# Design review: a three-stranded minibinder against bacterial gluconokinase

Target, gluconokinase from bacteria: MGVSGSGKSTVGALLAARLGVDYAEGDEFHPPANVAKMSAGIPLTDADRTPWLDLIATWLTAHRERGGVVSCSALKRSYRDRLRAAAPEAFFLHLAADRAELMARMTGRAGHFMPASLLDSQLAALEPLTVEEKGTTLDATRAPAELVDEALGALV

Starting binder, an 81-residue minibinder: QSAYEEEPLEKWEAENGVVYVLRLRRGDKVEEVPYYEAPEETEEQKELRELFEKLKNAENEEEFQRLKKEYMRKFRSLYIQ

Predicted structure:
Amino acid sequence: MGVSGSGKSTVGALLAARLGVDYAEGDEFHPPANVAKMSAGIPLTDADRTPWLDLIATWLTAHRERGGVVSCSALKRSYRDRLRAAAPEAFFLHLAADRAELMARMTGRAGHFMPASLLDSQLAALEPLTVEEKGTTLDATRAPAELVDEALGALV
Amino acid sequence: QSAYEEEPLEKWEAENGVVYVLRLRRGDKVEEVPYYEAPEETEEQKELRELFEKLKNAENEEEFQRLKKEYMRKFRSLYIQ
């Protein structure tokens, strides 16, 4: 999990390859209505995200025995709780970065200050992993290969 | 072969167009896809619309699913990312 620009898809795909398991891009699970709404510039509600989270949960259940990695912007605890209800052994890898580092990546995009407002919105919605949640938080500023090595160590 | 028949289920007004959720039906097969309608289309939007027409005219389920995957990826690239 992580905000936009955190590297969750890159790290997720590498981790799946190292484990020899399937990888899924979580944003591709959005139903057509969510995709249409987002393309119109309309924010999704928690109700809109329910079918999206349920599709991800179904994928996780189907990969319970063989294993799998899914990238997901499950920023809120309630979203993680829904996924965990379907996949109780799910391990959450949070790729975290300082606001300053993420803002530095956003310089040079012309025409919109949306990167700053989008980033602040995502950071405001972010609920960090709690001590009772199975998972770990890693520094997203590190190289993807190093993040994968750390993730593998945390899973043992 | 007959093309999939389309039926709009929902619509959303965007700043530069209208976005539909379209139901595509052929016999007992039903699929839903987003469709962005703009009053003036860029070349990329025209390419996406041409891909949508190929999707409606898919000859079999395997071709339909392949074209749908391609269509959805291009749609998200143009309008979401």

## The site and the starting contacts

Gluconokinase transfers a phosphate from ATP to gluconate. The binder sits over a helical stretch of the target running from P32 to A40, whose exposed side chains are mostly small or greasy: P32, A33, V35, A36, M38, S39 and A40. At one side of this stretch lies an acidic patch made by E25, D27 and E28. At another are the loop residues R109 to P115, with S4, G5 and I42 also within the site.

The starting binder covered this surface with a small sheet and its last helix. From strand 1, W12 lay against target A36, K37 and I42, and A14 against A40. From strand 2, V19 met A36 and A40, while V21 met P32 and A33. Strand 3 added E32, P34 and Y36. The last helix brought M72, F75, Y79 and I80 to the region around V35, M38 and S39, and its R76 formed a salt bridge with target E28.

All the structures here are models, and every verdict on binding is a forecast drawn from how the modelled interface scored, not a laboratory result. "The reference" means the best design so far. Each mutant was built from it and compared with it, and replaced it only if predicted to bind better.

## Strand 2 against the target helix

The first mutant combined two changes, V to T at position 19 and R to S at position 76, and was predicted to impair binding severely. The reference stayed as it was. In it, V19 rested on target A36 and A40, and R76 paired its positive charge with E28. The model found no reliable placement for the mutant, so its new contacts cannot be read. Threonine is more polar than valine, and serine cannot carry arginine's charge; either loss may have contributed, but the pair cannot be separated.

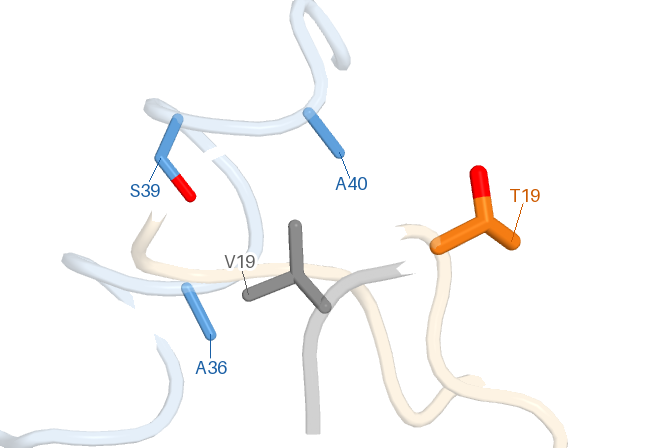
V19T, with the old side chain in gray, the new one in orange and target residues A36, S39 and A40 in blue. Dashes in these pictures mark polar contacts in a single prediction; the text counts only contacts that most of the models share.

V to L at position 19 was then tried alone, and it too was predicted to impair binding by a large margin. The reference was kept. Again no trustworthy pose emerged. Leucine is as greasy as valine but larger, so a plausible inference is that the space beside the target's two alanines, A36 and A40, has little room for extra bulk.

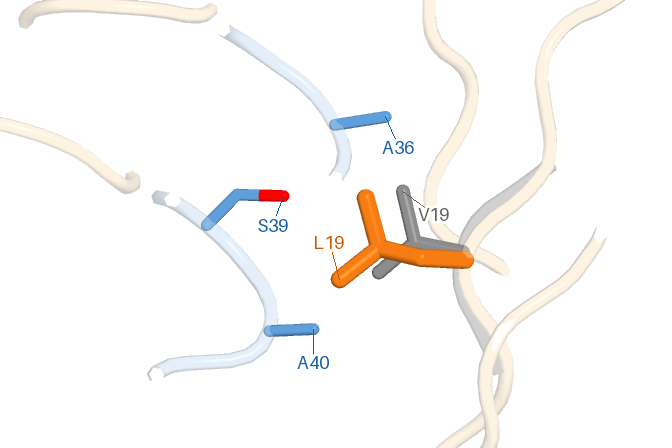
V19L beside target residues A36, S39 and A40.

Further along the same strand, the next mutant carried V to H at position 21. Binding was predicted to be severely impaired, and the change was dropped. V21 had been in contact with target P32 and A33, both nonpolar. Histidine puts a polar ring where a compact hydrocarbon had been, which probably suits that surface poorly, though without a dependable pose the new contacts remain unknown.

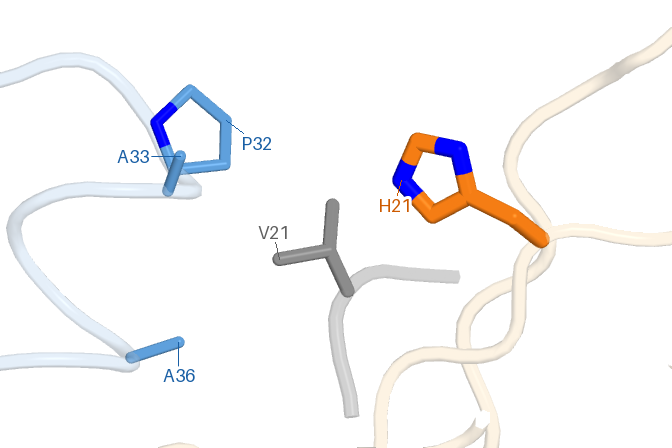
V21H beside target residues P32, A33 and A36.

## The binder's first loop, sheet edge and tail

S to P at position 2 was predicted to improve binding, and this mutant became the new reference. The residue sits in the loop at the start of the binder and had no lasting contact with the target either before or after the change. The one recorded difference was a loss: V21 no longer rested on target P32. The contacts therefore do not explain the gain.

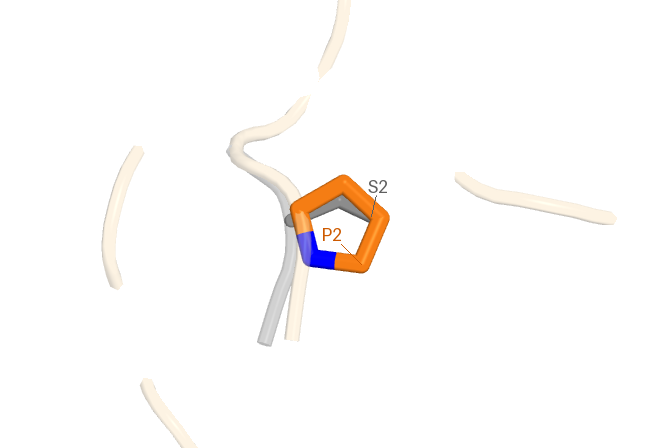
S2P in the binder's first loop, with no target residue close enough to be drawn.

Two changes came together in the next mutant, E to N at position 13 and Q to S at position 81, and binding was predicted to stay about the same. The reference did not change. Position 13, on strand 1, grazed target A40 with either residue. At the tail, Q81 had only lightly touched H112 and F113, whereas S81 made a hydrogen bond to R109 through its own backbone. That new bond brought no visible net benefit, but with two changes present, small opposing effects could be hidden.

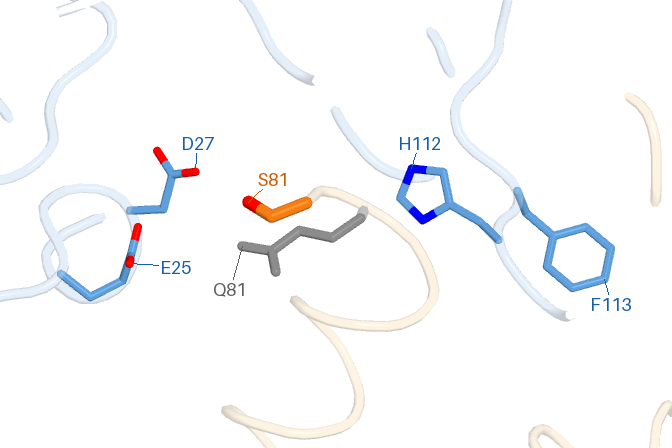
Q81S at the binder's tail, with target residues E25, D27, H112 and F113.

With E to Y at position 32, on strand 3, predicted binding was again little altered, and the reference stood. Both the glutamate and the tyrosine lay against target P32, and W12 picked up a contact with A33 in the mutant. A charged chain and a large aromatic one served about equally here, which suggests that this contact does not depend strongly on side-chain type.

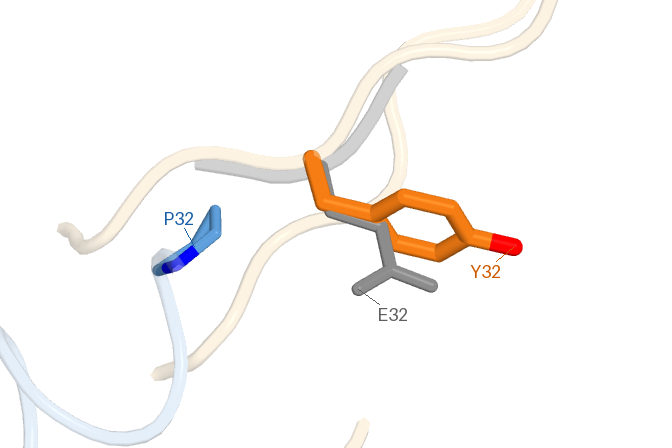
E32Y beside target residue P32.

I to L at position 80, near the end of the last helix, was also predicted to make no real difference, so it was not carried forward. I80 had touched target M38 and S39; L80 kept both and added V35. The two side chains are equally greasy and the same size, which fits the near-even result.

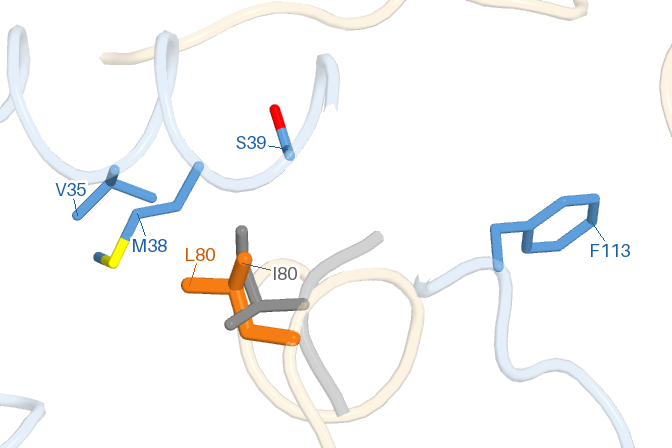
I80L beside target residues V35, M38, S39 and F113.

## Strand 1, its neighbours and the helix facing V35

The next mutant paired A to G at position 14 with F to R at position 75. It was predicted to impair binding severely, and the reference was retained. A14 had sat against target A40, and F75, on the last helix, against V35 and S39. No reliable pose was available for the mutant. Replacing an aromatic ring with a charged chain beside V35 is a likely source of trouble, but the loss of A14's small methyl group came with it, and neither change was isolated.

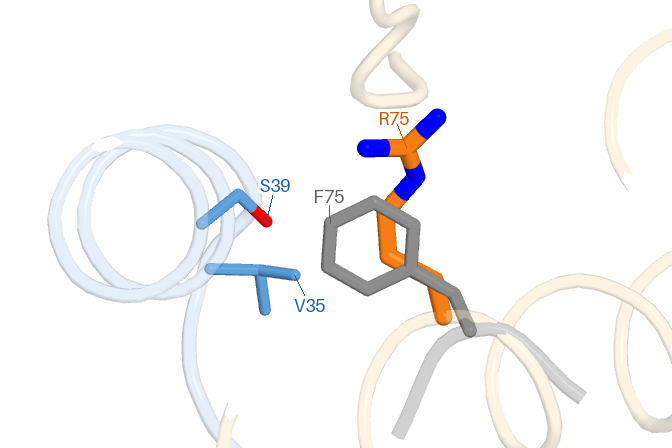
F75R beside target residues V35 and S39.

W to F at position 12 and P to K at position 39 were made together. This mutant was predicted to improve binding and became the reference. On strand 1, F12 kept all of W12's partners, target A36, K37 and I42. K39, in a loop, touched the target no more than P39 had. Elsewhere V21 regained P32, Y36 was again in contact with S39, and R76 reached D27. A smaller aromatic ring evidently still covers this patch, but the improvement belongs to the pair, not to either change alone.

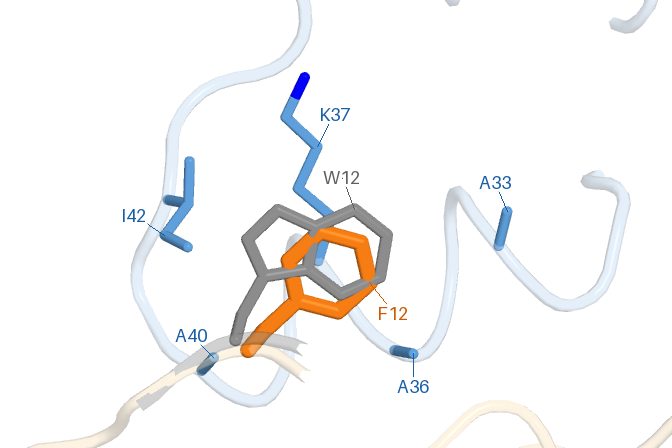
W12F beside target residues A33, A36, K37, A40 and I42.

The following mutant had A to P at position 14 and was predicted to impair binding. The reference remained in place. P14 still met target A40, and F12 now reached that residue too, so the local contact survived. The losses were at the last helix, where L78 gave up its contacts with G111 and F113 and its backbone-to-backbone hydrogen bond with F113. Proline's restricted backbone may have disturbed the fit, but the contacts do not show how a change on strand 1 would reach L78.

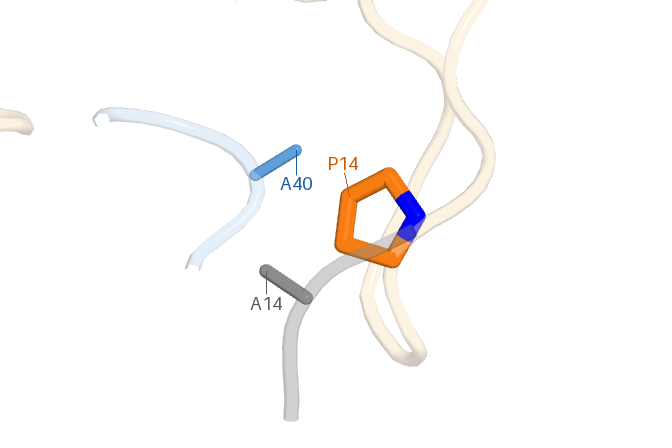
A14P beside target residue A40.

At position 19, V to I was predicted to impair binding, though less drastically than the leucine had been, and it was not kept. I19 held on to target A36 and A40 and added S39. R73 also gained a salt bridge with E28, and I80 a contact with V35. Against that, A14 lost A40, Y36 lost S39, and R76 lost D27. As with leucine, extra size is the likely problem: the larger chain touched more itself while its neighbours touched less.

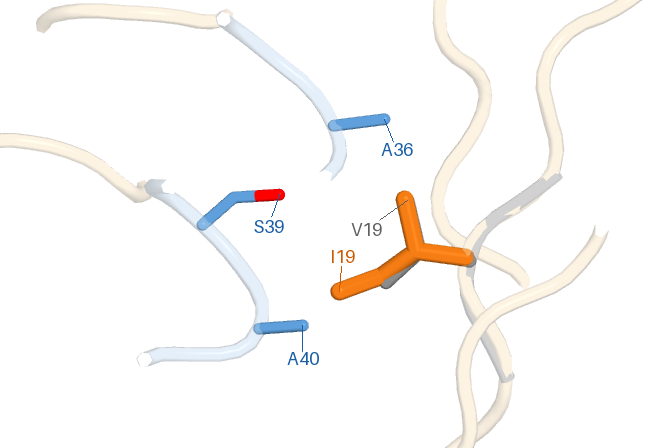
V19I beside target residues A36, S39 and A40.

Next door on strand 2, Y to E at position 20 was predicted to impair binding, leaving the reference unchanged. This residue only brushed target A36, and the glutamate did the same. The recorded losses lay elsewhere: R76 with D27, L78 with F113, and the hydrogen bond from Q81 to E25. The swap trades an aromatic ring for a negative charge, but the local contact does not reveal why that should matter.

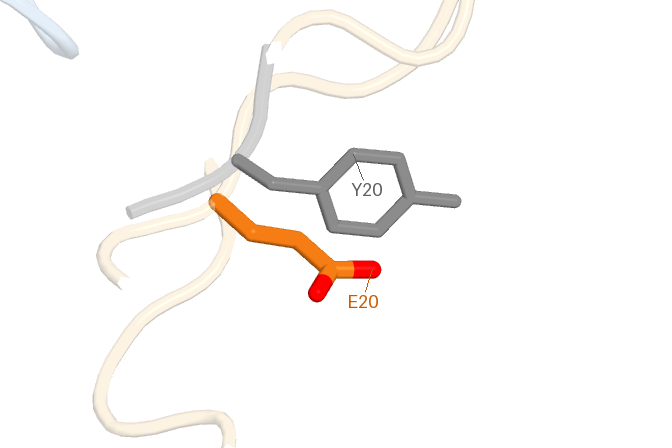
Y20E on strand 2, with no target residue close enough to be drawn.

## The last helix, from V35 to the acidic patch

M to H at position 72 was predicted to leave binding about the same, and the reference was kept. M72 had lain against target V35; H72 had no steady contact with the target at all. Losing that contact at so little predicted cost suggests that M72 contributed only modestly, perhaps because other residues also cover V35.

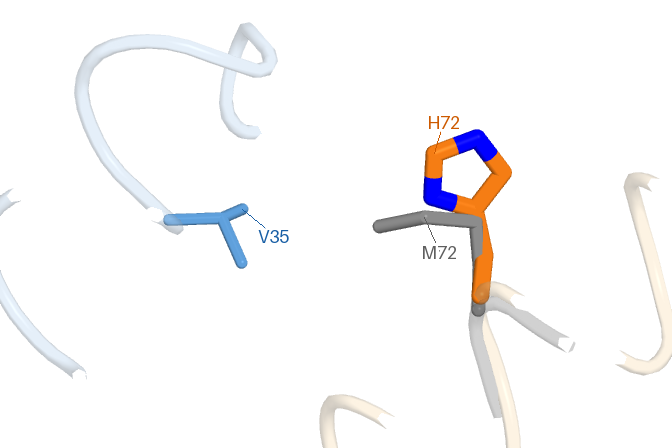
M72H beside target residue V35.

One turn along, R to I at position 76 was predicted to improve binding by a large margin, and it became the reference. R76 had contacted target D27 and E28 and formed a salt bridge with E28. I76 stayed against both residues without any charge of its own, while R73 took over the salt bridge with E28. I80 also gained a hydrogen bond from its backbone to S4. The likely inference is that the acidic patch still had a positive partner in R73, leaving position 76 free to be greasy. That handover cannot be the whole story, since R73 had made the same salt bridge in the weaker V19I mutant.

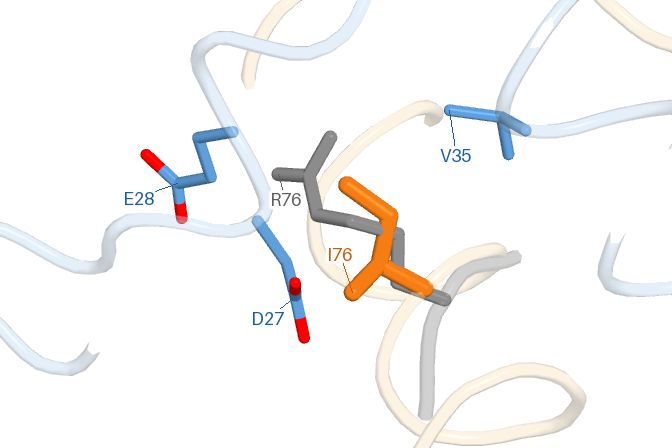
R76I beside target residues D27, E28 and V35.

I to H at position 80 was predicted to impair binding severely, so the reference held. H80 still touched target V35, M38 and S39, and its side chain formed a hydrogen bond to the backbone of V35. In exchange, the backbone bond to S4 disappeared, as did E44's contact with G111 and Q81's hydrogen bond to D27. A polar ring is probably a poor replacement for a hydrocarbon beside V35 and M38, a reading consistent with leucine's near-neutral result at this position.

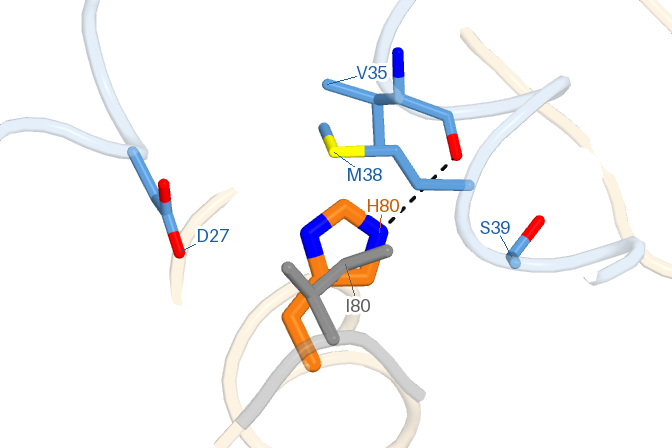
I80H beside target residues D27, V35, M38 and S39.

## The sheet's outer positions and the C-terminal residue

E to Q at position 10, on strand 1, was predicted to make little difference and was not adopted. Either residue merely skimmed target A33. Removing the negative charge while keeping a similar size had no clear effect, as might be expected where contact is so light.

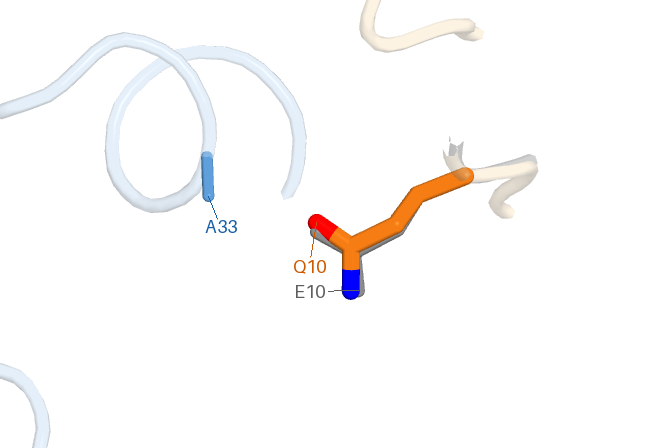
E10Q beside target residue A33.

The next mutant joined V to L at position 33 with Q to F at position 81, and was predicted to impair binding severely. It did not replace the reference. Position 33 grazed target P32 before and after. Q81 had formed hydrogen bonds to E25 and D27, plus one from its backbone to R109. F81 lay against the two acids without those side-chain bonds, though its backbone now bonded to both R109 and H112. R73 also lost its contact with E28, and I80 lost V35. A nonpolar ring is likely a poor partner for two acids, but the accompanying change at position 33 keeps the blame uncertain.

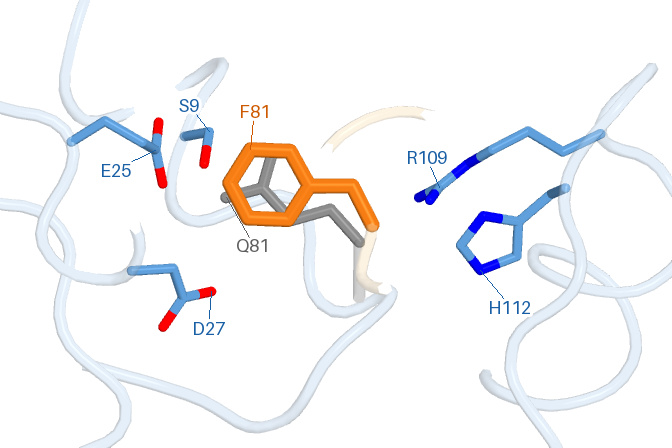
Q81F beside target residues S9, E25, D27, R109 and H112.

## The finished interface

The best design overall was the R76I mutant, which also carried S2P, W12F and P39K. Its binding was predicted to be far better than the starting binder's, and its modelled interface was a confident one.

Final binder: QPAYEEEPLEKFEAENGVVYVLRLRRGDKVEEVPYYEAKEETEEQKELRELFEKLKNAENEEEFQRLKKEYMRKFISLYIQ

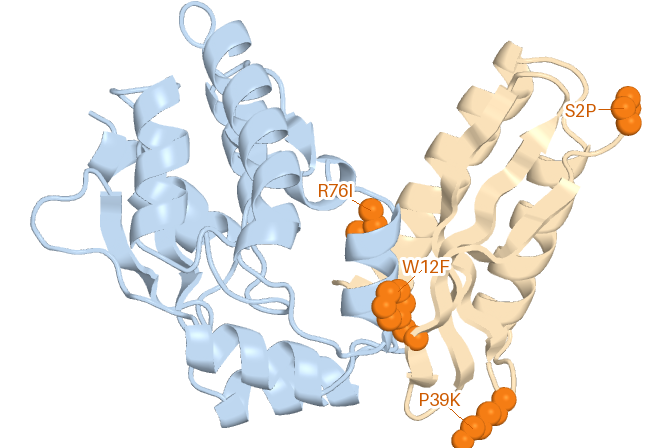
The whole final complex, with the target in pale blue, the binder in pale orange and the side chains that differ from the start as orange spheres.

## What this target wants from a binder

The predictions favor a compact, greasy sheet face against the target's P32 to A40 stretch. Valine was the best residue tried at position 19, beside A36 and A40: isoleucine and leucine were both predicted to be worse, and threonine failed only in company with another change. Valine is also favored over histidine at position 21, facing P32 and A33. At position 14, alanine is preferred to proline, while glycine was never tested alone. Phenylalanine at position 12 keeps the contacts with A36, K37 and I42, though its benefit was not separated from that of P39K.

On the last helix, position 80 wants a hydrocarbon near V35 and M38; isoleucine and leucine looked alike, and histidine much worse. An aromatic residue at position 75 is a sensible choice to keep, although its replacement by arginine was tested only alongside A14G. Beside D27 and E28, the predictions favor isoleucine at position 76 with R73 present to answer the acidic charge. At position 81, glutamine can hydrogen-bond to E25 and D27. Phenylalanine there is best avoided, with the caution that it was tried only together with V33L.

Positions 10, 32 and 72 tolerated the changes tried, so they offer room for other needs. Y20 deserves more care than its slight contact suggests, and the predicted benefit of proline at position 2 remains unexplained. The main things to avoid are extra bulk at position 19 and polar rings at positions 21 and 80.